# A minibinder on the helices and loops of a DUF4258 protein

The binder covered a patch of helices and adjoining loops on a bacterial DUF4258 domain-containing protein, where aromatic and aliphatic side chains lay among charged ones.

Target sequence: MTINDIQSKIKSKQYSFSDHAVKRMIKRAIYRHEVEDAINQGEIIEEYPDDKYSPSCLIYGKTSKGRDLHVQVSVPPTTVIITAYEPDPKEWLNCKIRR

Starting minibinder, 89 residues: GGGNLPLPVQVPVPAKDKDKVEDALNKVAKFKVVPDEKEDVLYATALDPSISVAFVDAVYDEKTGELTLTLWKQNNEEIAKVKATLDKN

The predicted pose of the binder on its target:
Amino acid sequence: MTINDIQSKIKSKQYSFSDHAVKRMIKRAIYRHEVEDAINQGEIIEEYPDDKYSPSCLIYGKTSKGRDLHVQVSVPPTTVIITAYEPDPKEWLNCKIRR
Amino acid sequence: GGGNLPLPVQVPVPAKDKDKVEDALNKVAKFKVVPDEKEDVLYATALDPSISVAFVDAVYDEKTGELTLTLWKQNNEEIAKVKATLDKN
Repeated sequence: MTINDIQSKIKSKQYSFSDHAVKRMIKRAIYRHEVEDAINQGEIIEEYPDDKYSPSCLIYGKTSKGRDLHVQVSVPPTTVIITAYEPDPKEWLNCKIRR
Repeated sequence: GGGNLPLPVQVPVPAKDKDKVEDALNKVAKFKVVPDEKEDVLYATALDPSISVAFVDAVYDEKTGELTLTLWKQNNEEIAKVKATLDKN
């Protein structure tokens, strides 16, 4: 799976948000456009091909206003936003590398 | 059952702009907009149960004063896009 494949789905609006993602975004004050910004400007930093529920990856990107986000996205055939959060610097070096 | 009102959707627009946002959303369907002064945001509830709004994006152009609201379903299908001119400075 490539970042371009995911970005293509995002730009064409061929994706959805899981119920889990919606709940987390509300709790964390993360708006829909921020998730799109982060993915469109982002990079895959981890892959989870053996994720228990479905294959997924973790994308790091910045919003247009500079907010750092991690977005977990399931892979084809259905592109689904699984969760979103601001990476904790105690757990992540430069938002990309697990400490 | 009874009491089957849709959940409010957070609208990322300052509470002071409630009337302008409500007027804009009502071009799409009947909405009730409630300000939250503490968090400085708005909440919109569709009064038509056939409309399933999961997100509202708000883009404000500071140069023109134009507010653009886009209503989305959870599957990211666009329901509507509406615009309002908020002010003449």

At the outset, binder F55 rested against target F17, M25 and R32. Binder D57, W72 and N76 also met R32, binder Q74 lay along target F17, and binder Q10 and P12 touched target Y31.

All structures and binding outcomes here were computed predictions, not measurements. Each round made one swap in the parent sequence, meaning the best design up to that point.

## The surface around target F17

In round 1, the F55D variant lost heavily to the parent sequence on predicted affinity. Phenylalanine, on the binder's fourth strand, had covered target F17, M25 and R32; with aspartate, the binder could not be placed reliably. A charge complementary to R32 apparently could not replace that nonpolar cover.

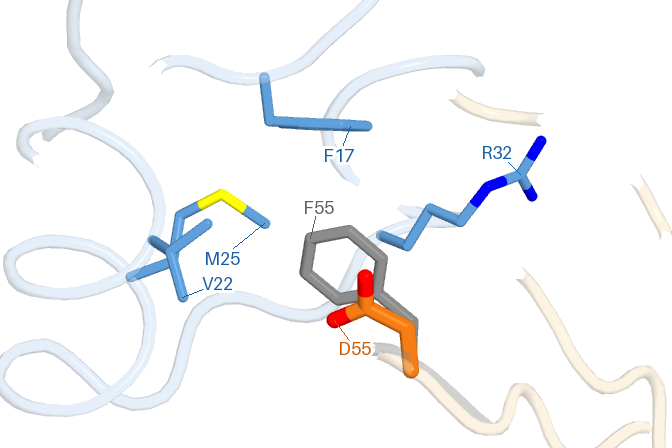
F55D laid onto the parent's pose, with the old side chain gray, the new one orange, and target F17, V22, M25 and R32 blue. In every panel, a dashed line is a polar contact in that particular model; some don't hold up in repeat predictions, and the text doesn't count them.

In round 2, the binder with N76Y was expected to bind far less avidly than the parent sequence. This loop asparagine had hydrogen-bonded to target Y15 and R32 while touching Y15 and F17. No dependable complex emerged with tyrosine, which was probably too bulky to reproduce those bonds.

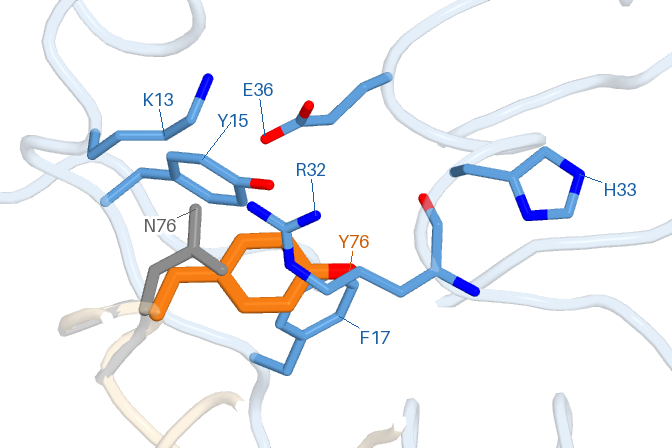
N76Y laid onto the parent's pose, near target Y15, F17 and R32.

With F55N in round 3, predicted affinity fell sharply. The ring's contacts with target F17, M25 and R32 gave way to an uncertain binding mode. Since asparagine is neutral, charge alone seemed unlikely to explain the aspartate result.

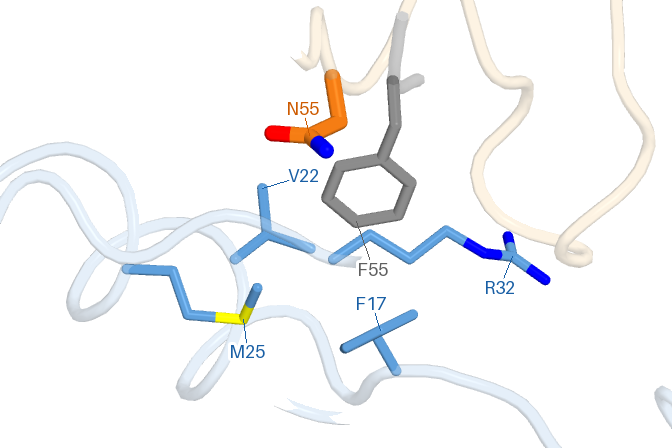
F55N with target F17, V22, M25 and R32.

Round 4's Q74N variant lost to the parent sequence on computed affinity. The loop glutamine had paired backbone to backbone with target F17, made further hydrogen bonds to that backbone and to D19, and leaned on F17 and V22. The variant's placement was unreliable, perhaps because asparagine reaches one methylene less far.

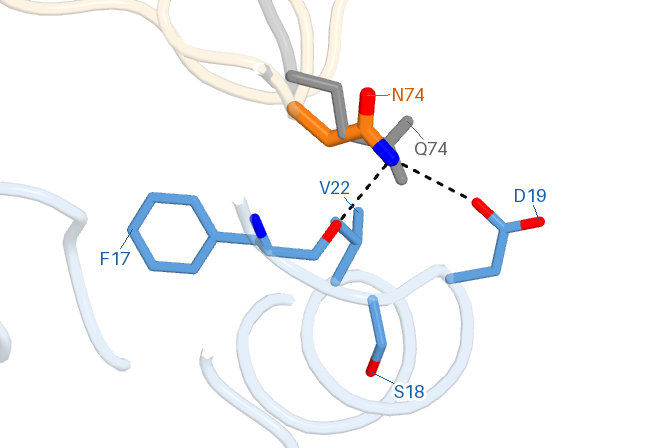
Q74N with target F17, S18, D19 and V22.

In round 5, the binder with Q74H was predicted to bind less avidly than the parent sequence. It too lacked a trustworthy pose. Histidine can form hydrogen bonds, so the two swaps together suggested that bridging target F17 and D19 depended on glutamine's particular reach and flexibility.

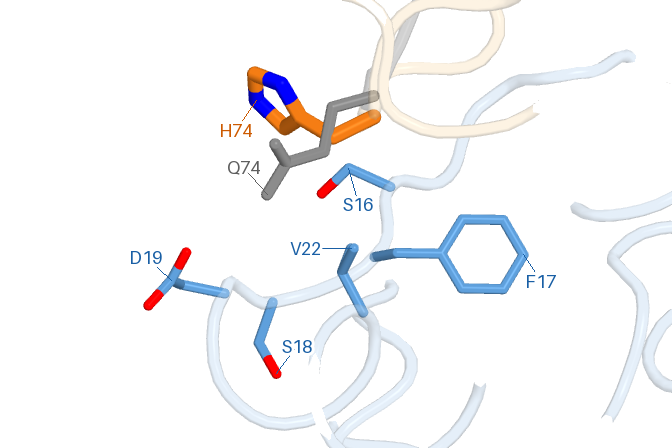
Q74H with target S16, F17, S18, D19 and V22.

## The fourth strand, facing target V22 and R32

With A54V in round 6, modelled affinity rose. Alanine had made no consistent contact with the target, whereas valine reached V22 on a target helix. Its two extra methyl groups probably extended the hydrophobic contact beside binder F55. The swap was carried forward.

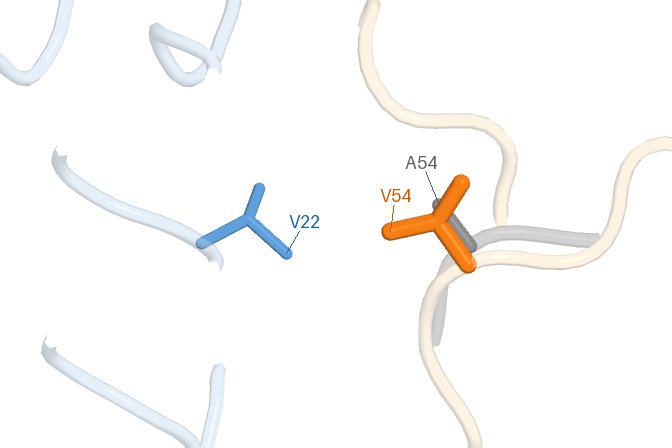
A54V with target V22.

In round 7, the F55E variant lost by a wide margin to the new parent sequence on predicted affinity. Without the ring against target F17, M25 and R32, no convincing complex formed. Glutamate reaches farther than aspartate, but presumably still put charge on a largely nonpolar surface.

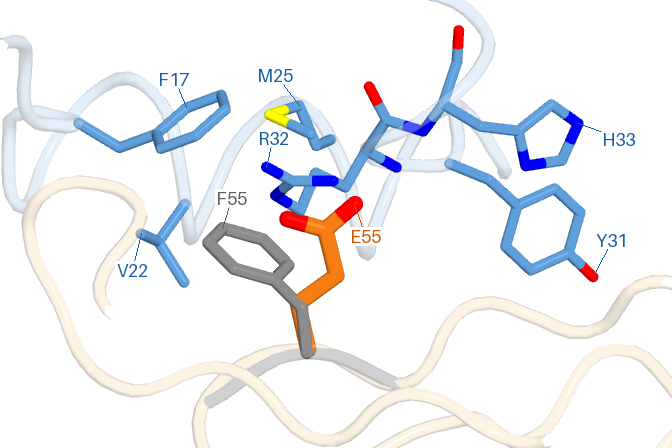
F55E laid onto the parent's pose, near target F17, V22, M25 and R32.

Round 8's binder, with F55Y, was expected to bind much less avidly than the parent sequence. Although the ring remained, its position over target F17 and M25 could no longer be established. The site may have had neither room nor a partner for the added hydroxyl.

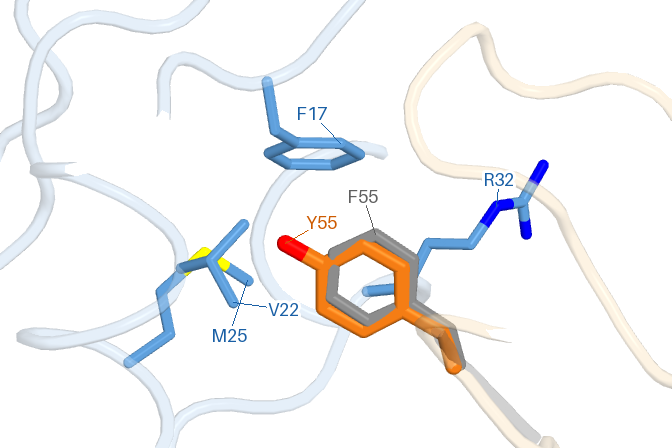
F55Y with target F17, V22, M25 and R32.

With D57V in round 9, computed affinity dropped steeply. Aspartate had lain against target R32, formed a salt bridge with it and hydrogen-bonded to the backbone of H33. Valine's side chain can make neither polar interaction, a likely reason that the variant had no well-defined pose.

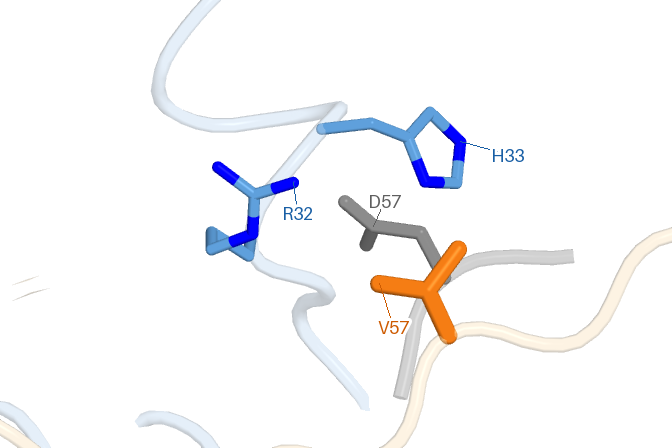
D57V with target R32 and H33.

## The strands facing target Y31 and M25

In round 10, the Q10R variant roughly tied with the parent sequence on predicted affinity. Glutamine, on the first strand, had touched target Y31; arginine kept that contact and added A29. The extra reach brought no evident benefit, and glutamine stayed.

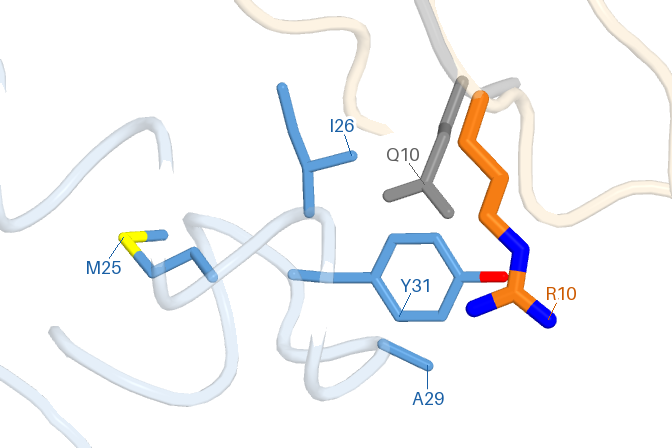
Q10R with target M25, I26, A29 and Y31.

In round 11, the binder with Q10W was predicted to bind less avidly than the parent sequence. Tryptophan spread beyond target Y31 onto I26 and A29, but binder D57 lost its packing against R32 and its hydrogen bond to the H33 backbone. The large ring may have shifted the binder, gaining local contact at a cost elsewhere.

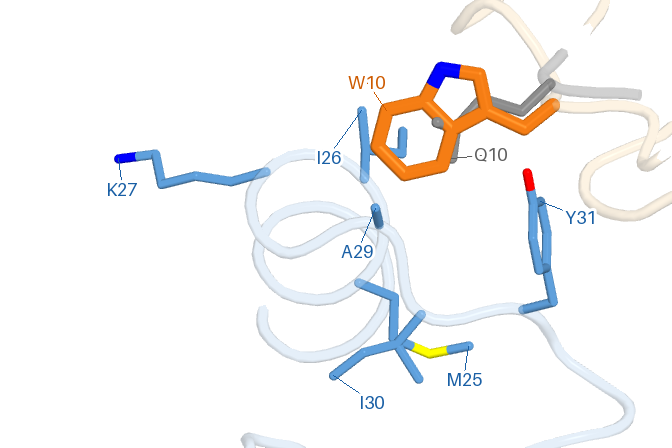
Q10W with target I26, A29 and Y31.

With F55I in round 12, modelled affinity fell. Isoleucine kept target F17 and reached V22, but gave up M25 and R32. Binder D57 gained a hydrogen bond to target H33, which binder V59 now also touched. However, D57 lost its salt bridge to R32, and binder Q10 and W72 left target Y31 and K13, respectively. The penalty was smaller than for the other F55 swaps, suggesting that nonpolar character helped but the flat ring also mattered.

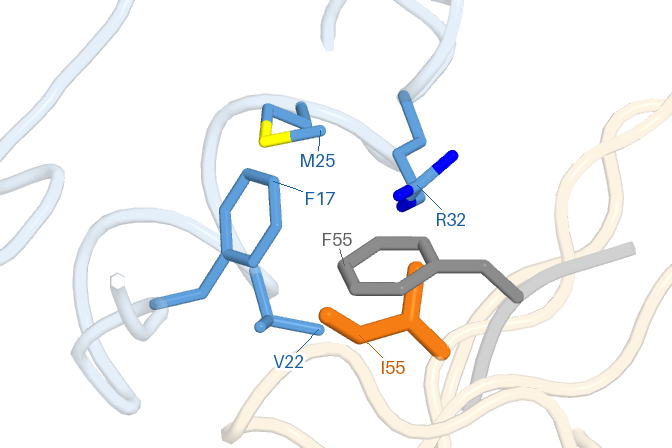
F55I with target F17, V22, M25 and R32.

## The fifth strand and its loop, near target K13

Round 13's N75E variant lost heavily to the parent sequence on computed affinity. The loop asparagine had only grazed target K13, Y15 and S16, yet glutamate left the binder's placement uncertain. Those faint contacts did not explain so large a loss; an effect on the loop holding binder Q74 and N76 was one possibility.

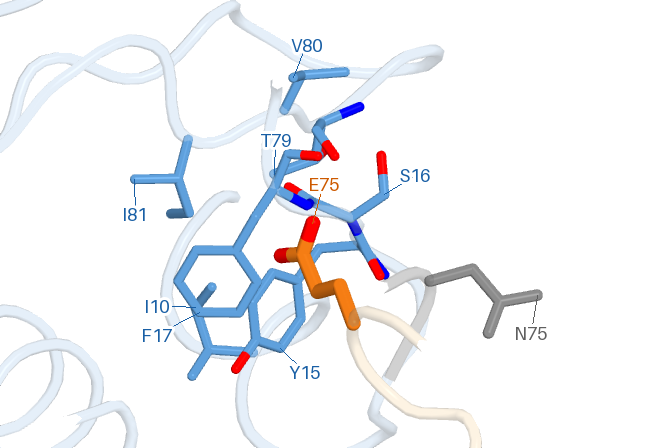
N75E laid onto the parent's pose, near target Y15, S16 and F17.

In round 14, the binder with W72Y was expected to bind more avidly than the parent sequence. Tryptophan, on the fifth strand, had touched target K13 and R32, and tyrosine kept only R32. Elsewhere, binder L7 met target I26, binder V41 met Y31, and binder Q10 hydrogen-bonded to the I30 backbone. The smaller ring may have let the binder settle closer on that side. W72Y joined A54V in the parent sequence.

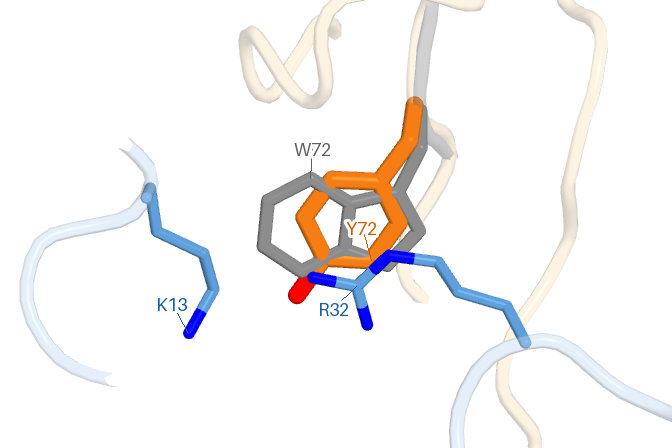
W72Y with target K13 and R32.

## The helix end around target I26

With Q10E in round 15, predicted affinity fell sharply. By then glutamine hydrogen-bonded to the backbones of target M25 and I30 and rested on I26 and Y31. Glutamate retained only Y31, and binder L7, V41 and D57 lost their packing against target I26, Y31 and R32, respectively. A carboxylate cannot donate hydrogen bonds and probably sat poorly beside backbone carbonyls. Arginine, tolerated in an earlier parent, would not have posed that problem.

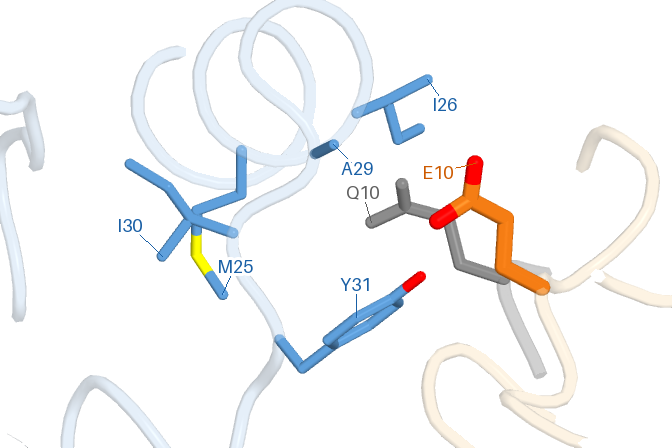
Q10E with target M25, I26, A29, I30 and Y31.

In round 16, the V41R variant beat the parent sequence on predicted affinity. Valine, on the third strand, had touched target Y31. Arginine instead lay against A29 and hydrogen-bonded to the I26 backbone, while binder F55 gained contact with target V22. A long, positive donor plausibly suited the exposed carbonyl near the helix end. The swap was kept.

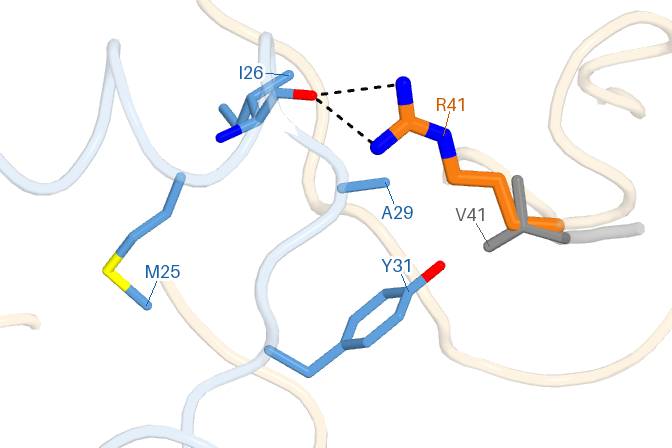
V41R with target M25, I26, A29 and Y31.

## The whole interface

The best design, V41R/A54V/W72Y, was predicted to bind far more strongly than the starting binder.

Final sequence: GGGNLPLPVQVPVPAKDKDKVEDALNKVAKFKVVPDEKEDRLYATALDPSISVVFVDAVYDEKTGELTLTLYKQNNEEIAKVKATLDKN

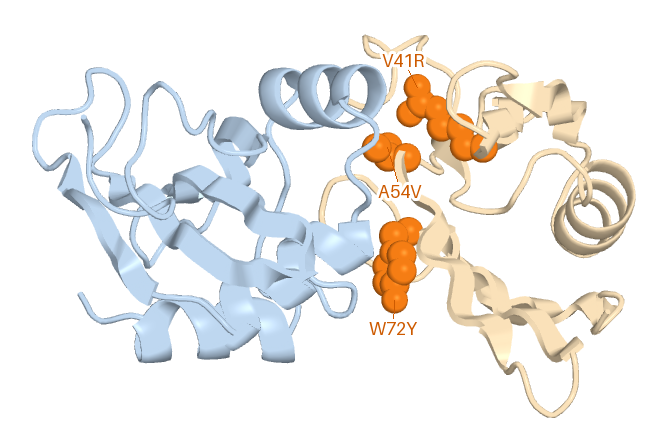
The final complex, with the target pale blue, the binder pale orange and the V41R/A54V/W72Y side chains as orange spheres.

The predictions favored a nonpolar center, with phenylalanine at binder position 55 over target F17, V22, M25 and R32, and valine at 54 against V22. Around it they favored closely fitted polar side chains: binder D57 for target R32 and H33, Q74 for the F17 backbone and D19, and N76 for Y15 and R32, with asparagine retained at 75. Tyrosine was preferred to tryptophan at 72, and the donors Q10 and R41 suited the target backbone at M25, I26 and I30. Binder L5, L7 and P12 added nonpolar contacts but were never varied.

The predictions argued against polar groups at 55, even tyrosine's hydroxyl, and less strongly against isoleucine there. They also disfavored glutamate at 10 or 75, large aromatic rings at 10 or 76, valine in place of the acid at 57, and asparagine or histidine at 74.